# Point mutations in a minibinder against a DUF4404 family protein

The target was a DUF4404 family protein from Chloroflexota.

Target sequence: MNTPEFQTLLEQLRHELESADSIDDKGRELLQALDADIHALLERSEQASLSSTLSRLDAAIVHFEVEHPRLTAALSQLFASLSNAGI

Starting binder sequence: SLMEKYRSLSPEEREEYAEIIFLMLARQTREELRAQGKPHAEAKERGNKEVRKEFEKGKKEIAAEDNN

Structure prediction before any mutation:
Amino acid sequence: MNTPEFQTLLEQLRHELESADSIDDKGRELLQALDADIHALLERSEQASLSSTLSRLDAAIVHFEVEHPRLTAALSQLFASLSNAGI
Amino acid sequence: SLMEKYRSLSPEEREEYAEIIFLMLARQTREELRAQGKPHAEAKERGNKEVRKEFEKGKKEIAAEDNN
Repeated sequence: MNTPEFQTLLEQLRHELESADSIDDKGRELLQALDADIHALLERSEQASLSSTLSRLDAAIVHFEVEHPRLTAALSQLFASLSNAGI
Repeated sequence: SLMEKYRSLSPEEREEYAEIIFLMLARQTREELRAQGKPHAEAKERGNKEVRKEFEKGKKEIAAEDNN
């Protein structure tokens, strides 16, 4: 789960967020919640939930897919990495 | 397929991973619907709703098989 490949995907996500024009308030809330979930997973917190994190990733993908395709691609790569590692 | 993966899991693993497998199935279905040209809203609704129905049906069938 916390592999060099996963860290690369997180860095790609950060680059796409820095490049994104105009993220609405709902999108910002989704990304903030996702950031908290990812930090909890990386710390192996008892509150960490892979299914909760994947659910938030999916919601973010659906939210951003029409107007933010590059950000969506980065989120989709994270989703695939986490779901494959989880099972 | 993802349902065959679910079938291969122990009962404890099935409980742990069921929602993850559902999310993977729902995304796969939504992507297939979008590839067919369906609008995003239709793909979202059908991908989630229809996949939940099919997944719960599959879970029941697998549970019945294990009890025989």

All structures and effects on binding were computed with a predictive model, and none was measured.

Trial 1. Mutating Ile20 to Met, in the binder's second helix, weakened predicted binding relative to the starting design. Ile20 had rested against target Leu50, Ser51 and Leu54, whereas the methionine variant could not be placed reliably on the target. This largely nonpolar patch may prefer a compact, branched side chain to a longer, flexible one. The starting design remained the current lead.

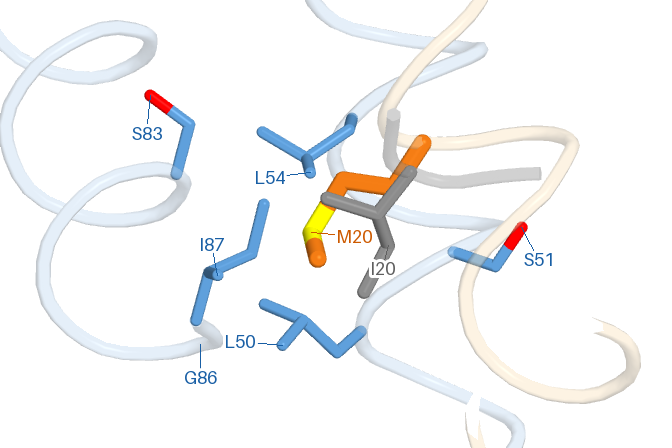
Binder Ile20 to Met, with the old side chain in gray, the new one in orange, and target residues including Leu50, Ser51 and Leu54 in blue. Here and below, any dashes link polar atoms that lie close in one sampled model; the text follows the consensus of the predictions, so the two can differ.

Trial 2. Tyr17 to Lys, also in the second helix, made predicted binding much stronger. Tyrosine had hydrogen-bonded to the backbone of target Gly86 and lain against target Ile87. Lysine kept only the Ile87 contact, while binder Ile20 gained one with target Ser83. Because Ile87 ends the target chain, a positive charge may suit the terminal carboxylate, although no salt bridge was seen. This variant became the current lead.

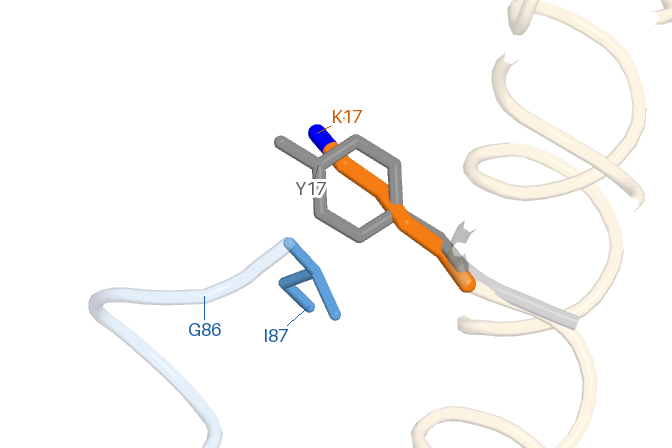
Binder Tyr17 to Lys, shown with target Gly86 and Ile87.

Trial 3. Leu23 to Val, in the second helix, came out far behind the current lead in the prediction. Like leucine, valine touched target Leu54, Ser55 and Phe79. Elsewhere, however, binder Lys5 and Lys17 lost target Ile87, and binder Ile20 lost target Ser83. The shorter side chain, which is also less favorable in a helix, may have changed how the binder sat. Leu23 was retained.

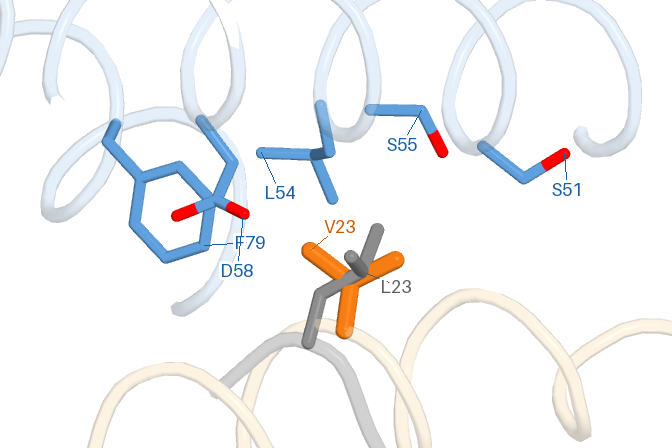
Binder Leu23 to Val among target residues including Leu54, Ser55 and Phe79.

Trial 4. Met24 to Gln, at the next position, was predicted to be strongly deleterious. Methionine had contacted target Phe79, Ser83 and Ile87. Glutamine hydrogen-bonded to target Ser83 and Asn84 but gave up both hydrophobic partners, and the hydrogen bond from binder His40 to target Glu65 disappeared. The new polar bonds apparently could not repay these losses, and the mutation was discarded.

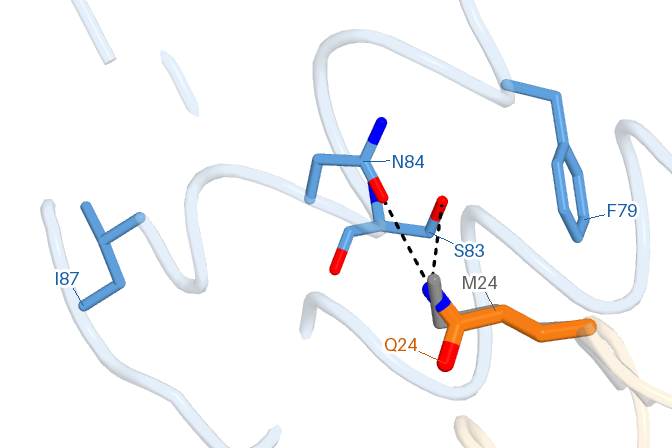
Binder Met24 to Gln, with target Phe79, Ser83, Asn84 and Ile87.

Trial 5. Lys5 to Phe, in the binder's first helix, left predicted binding about the same. Both side chains lay against target Ile87, which suggested that the hydrocarbon stem of lysine already supplied what this contact needed. The current lead kept Lys5.

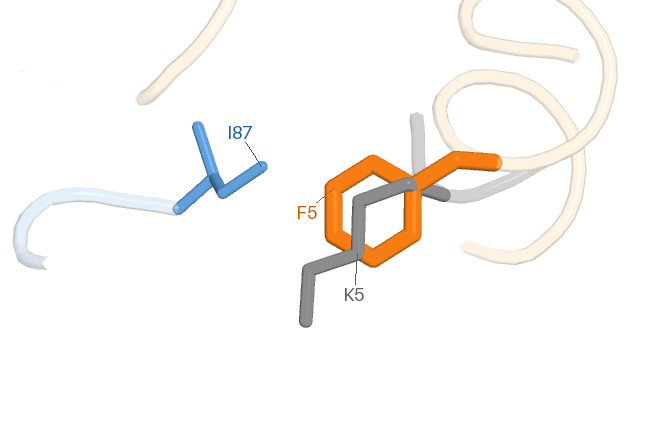
Binder Lys5 to Phe beside target Ile87.

Trial 6. With Lys5 mutated to Asn, the design was less likely to bind, by the model. Asparagine only grazed target Ile87, and a new contact between binder Glu19 and target Ser51 did not compensate. Taken with the phenylalanine result, this implied that reach and nonpolar surface mattered more than charge at position 5. The mutation was dropped.

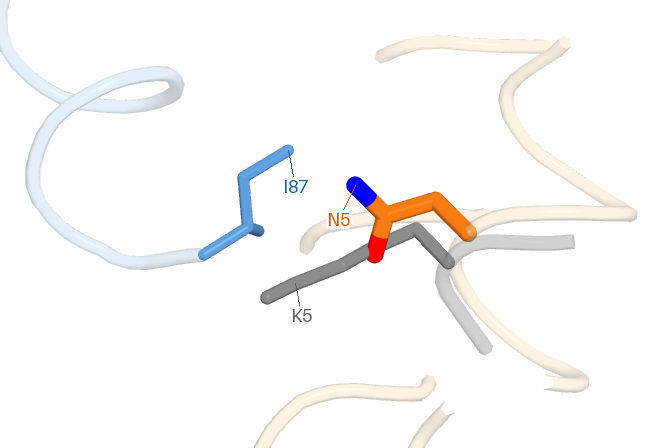
Binder Lys5 to Asn beside target Ile87.

Trial 7. Arg34 to Lys, in the second helix, was predicted to be beneficial. The salt bridge to target Glu65 persisted, and binder Glu31 came close to that same glutamate, a pairing of like charges that would normally be unfavorable. The contacts therefore did not explain the gain, though the shorter lysine may have fitted the gap better. The mutation joined Lys17 in the current lead.

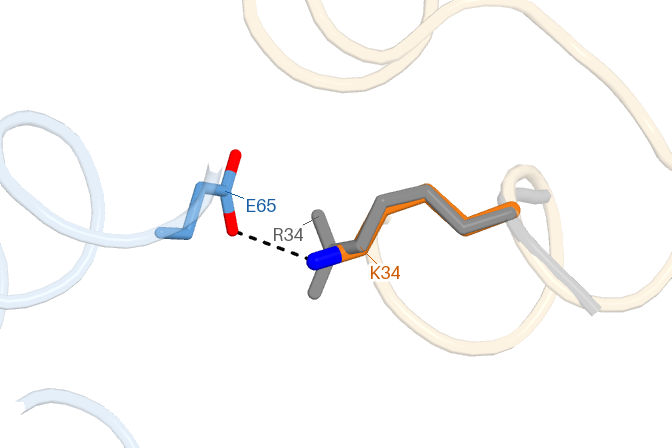
Binder Arg34 to Lys, shown with target Glu65.

Trial 8. Lys44 to Met, in the binder's third helix, was inferior to the current lead by the score. Methionine leaned on target Val62 just as lysine had. The mutation removed a positive charge while keeping a similar length, but nothing in the contacts accounted for the decline. Lys44 stayed.

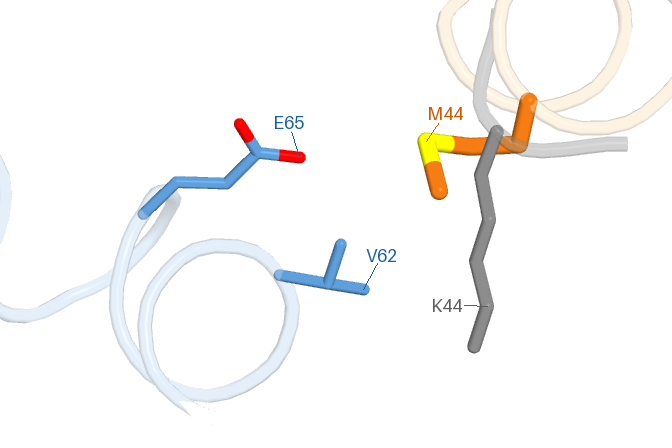
Binder Lys44 to Met, with target Val62 and Glu65.

Trial 9. Mutating Met24 to Ala made predicted binding much weaker. Where methionine had spanned target Phe79, Ser83 and Ile87, alanine scarcely reached Phe79 and Ile87, and binder Lys17 also lost its contact with Ile87. Since both a small nonpolar residue and a long polar one fared badly, position 24 appeared to need length and hydrophobicity together. Met24 was kept.

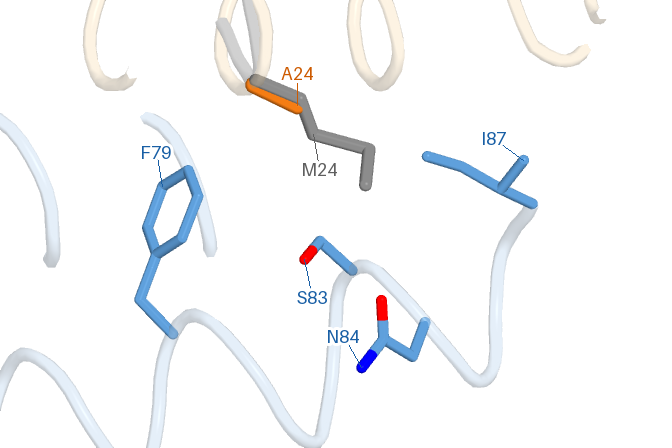
Binder Met24 to Ala, with target Phe79, Ser83, Asn84 and Ile87.

Trial 10. Ile21 to Phe, in the second helix, was predicted to be neutral. The ring turned a marginal contact with target Ile87 into a full one, and binder Leu23 gained a contact with target Asp58. Binder Lys17, however, no longer touched Ile87, so the gains and the loss may have cancelled. The current lead was unchanged.

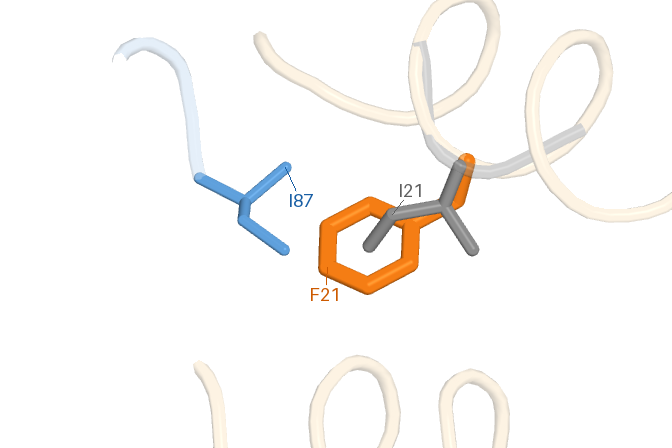
Binder Ile21 to Phe near target Ile87.

Trial 11. Glu19 to Phe, in the same helix, made the design far less likely to bind, by the model. Glutamate had only brushed target Ser51, yet the variant yielded no dependable arrangement of the complex. A bulky ring replacing a charged residue at the rim may have disturbed the fit, but there were no reliable contacts to confirm this. Glu19 was retained.

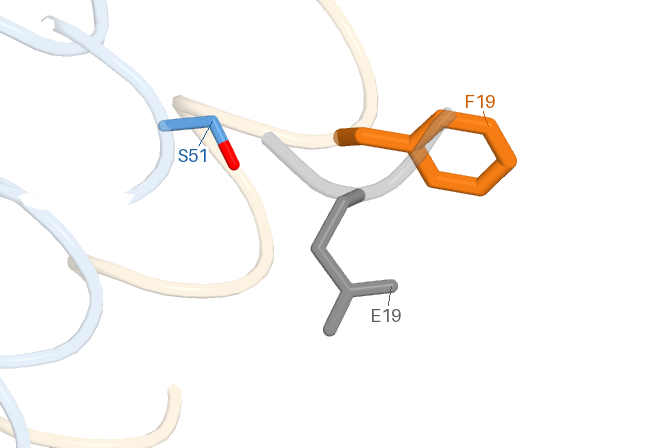
Binder Glu19 to Phe, overlaid on the earlier design's pose, with target Ser51.

Trial 12. Lys17 to Gln fell far behind the current lead in the prediction. Glutamine still touched target Ile87, but binder Ile20 lost the contact with target Ser83 that had arrived with Lys17. Glutamine is long and polar but uncharged, so the result was consistent with a role for the positive charge. Lys17 remained in place.

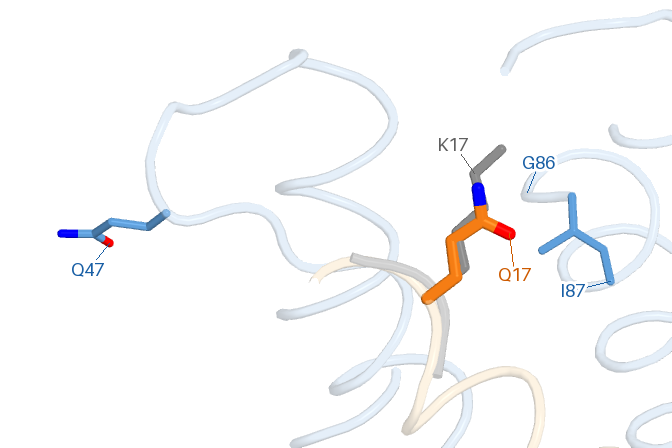
Binder Lys17 to Gln, with target Gln47, Gly86 and Ile87.

Trial 13. Changing Lys34 to Tyr gave weaker predicted binding. Tyrosine lay against target Glu65 and hydrogen-bonded to it, replacing the salt bridge. A neutral hydroxyl was probably a poorer partner for the carboxylate than the charged amine of lysine. The mutation was not carried forward.

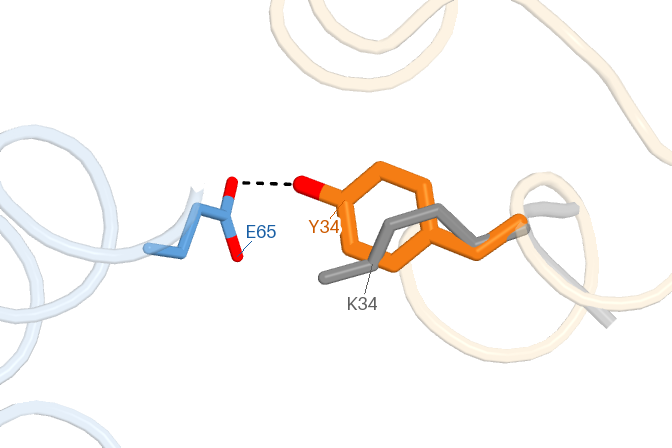
Binder Lys34 to Tyr, shown with target Glu65.

Trial 14. Lys17 to Ile was predicted to be highly deleterious. Lysine had rested on target Ile87, but with isoleucine the model could not settle on a binding mode. Tyrosine, glutamine and isoleucine had now each trailed lysine by a wide margin, suggesting that its charge and flexible reach counted for more than nonpolar surface alone. The current lead stood.

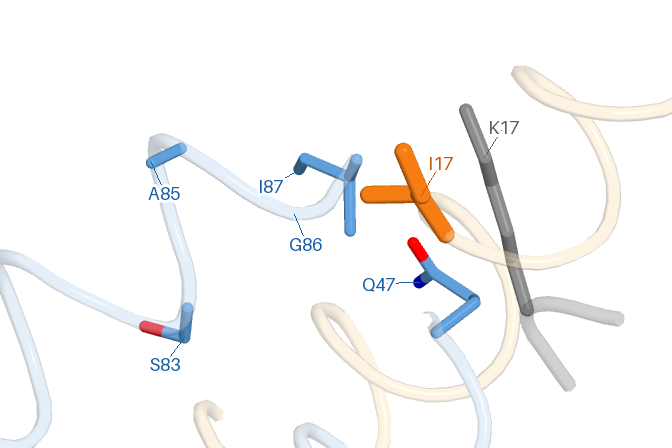
Binder Lys17 to Ile, overlaid on the earlier design's pose, with target residues including Gln47, Gly86 and Ile87.

Trial 15. Arg30 to Lys, in the second helix, came out ahead in the prediction. Lysine preserved the salt bridge to target Asp58, and binder Arg27 now formed one with that aspartate too. Binder Glu19 and Leu23 also gained contacts with target Ser51. The smaller charged group may have left room for Arg27 to share Asp58. The current lead now carried Lys30 alongside Lys17 and Lys34.

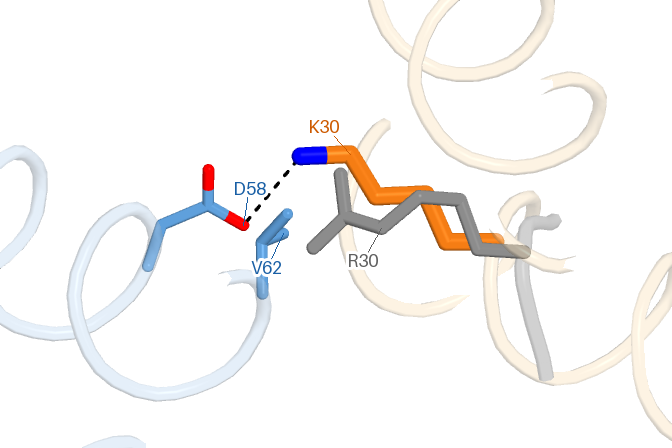
Binder Arg30 to Lys, with target Asp58 and Val62.

Trial 16. Lys44 to Ile was about level with the current lead by the score. Isoleucine maintained the contact with target Val62, and binder Met24 picked up one with target Asn84. A charge thus seemed dispensable at position 44, and the contacts did not reveal why isoleucine was tolerated when methionine, in an earlier lead, was not. The mutation was not adopted.

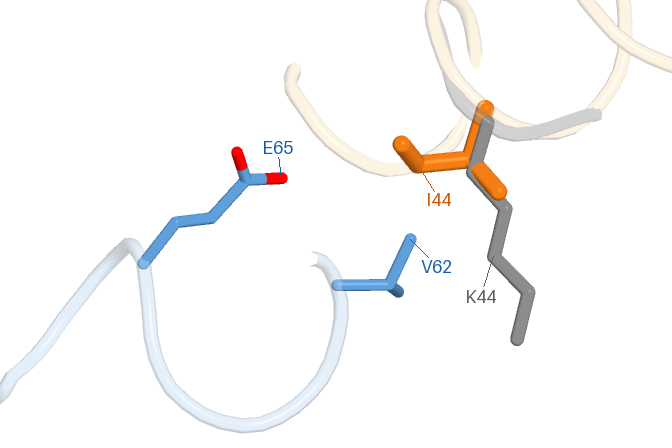
Binder Lys44 to Ile, with target Val62 and Glu65.

Trial 17. Asn48 to Leu, in the third helix, greatly weakened predicted binding. Neither residue touched the target consistently, yet packing was lost between binder Leu23 and target Phe79, binder Lys34 and target Glu65, and binder His40 and target Val66. The effect was presumably indirect, perhaps through a shift in how the binder's helices sat together. Asn48 was kept.

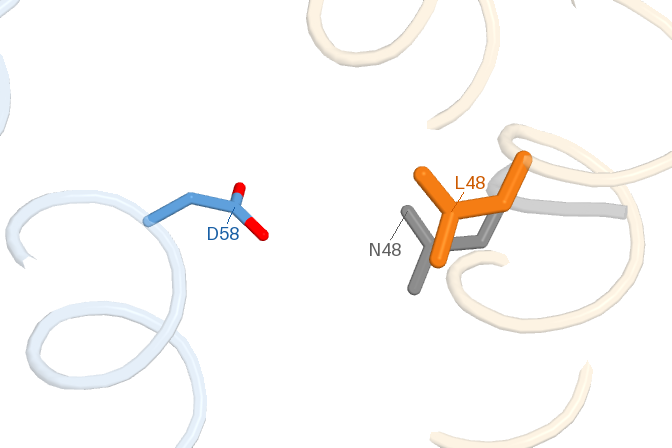
Binder Asn48 to Leu, shown with target Asp58.

Trial 18. Ile21 to Pro was far inferior by the score. Isoleucine had made only glancing contact with target Ile87, but the proline variant had no trustworthy placement on the target. Proline lacks the backbone amide hydrogen used in helical hydrogen bonds. As phenylalanine had been tolerated here, distortion of the second helix was the likely cause. The mutation was rejected.

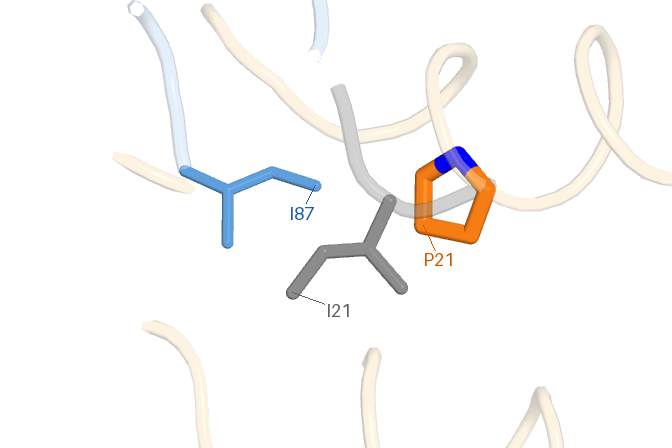
Binder Ile21 to Pro near target Ile87.

Trial 19. Arg27 to Val, in the second helix, left the design much less likely to bind, by the model. Arginine had formed a salt bridge with target Asp58 while lying against target Ile61 and Phe79, and valine kept only Phe79. Binder Ile20 also lost target Ser83, and binder Leu23 lost Phe79. Binder Glu31 moved away from the like charge of target Glu65, but this apparently could not offset the loss of arginine's charge and reach. Arg27 was retained.

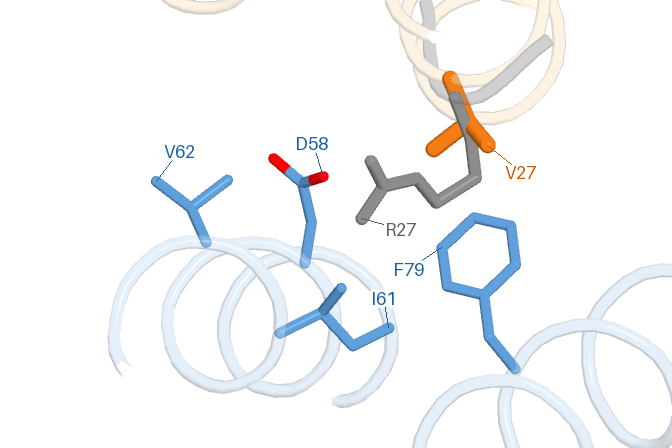
Binder Arg27 to Val, with target Asp58, Ile61, Val62 and Phe79.

The best design was the one from trial 15, which combined Tyr17 to Lys, Arg30 to Lys and Arg34 to Lys. Its predicted binding was much stronger than that of the starting design, and its interface was modelled with confidence.

Final binder sequence: SLMEKYRSLSPEEREEKAEIIFLMLARQTKEELKAQGKPHAEAKERGNKEVRKEFEKGKKEIAAEDNN

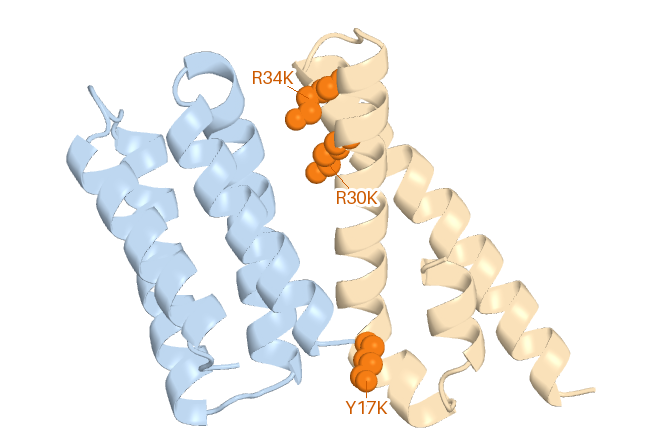
The final complex, with the target in pale blue, the binder in pale orange, and the side chains that differ from the start as orange spheres.

Overall, the predictions favored a binder whose second helix carried most of the interface, beginning with a hydrophobic stretch. They preferred a branched isoleucine at position 20 against target Leu50 and Leu54, leucine at 23 against target Leu54 and Phe79, and a long, nonpolar methionine at 24 against target Ser83 and Ile87. Lysine was clearly the best residue tried at position 17, beside the end of the target chain.

Further along that helix, the predictions favored positive charges facing the target's acidic residues: Arg27 and Lys30 at target Asp58, and Lys34 at target Glu65. Lysine outperformed arginine at both 30 and 34. From the third helix, binder His40 also hydrogen-bonded to Glu65, although it was never mutated. The binder's periphery allowed some choice, accepting lysine or phenylalanine at 5, isoleucine or phenylalanine at 21, and lysine or isoleucine at 44.

The predictions disfavored shorter side chains at binder positions 5, 23, 24 and 27, a polar amide at 24, uncharged residues in place of lysine at 17 and 34, and methionine at 20 or 44. They also heavily penalized phenylalanine at 19, proline at 21 and leucine at 48, so positions with little or no target contact could not be assumed free to change.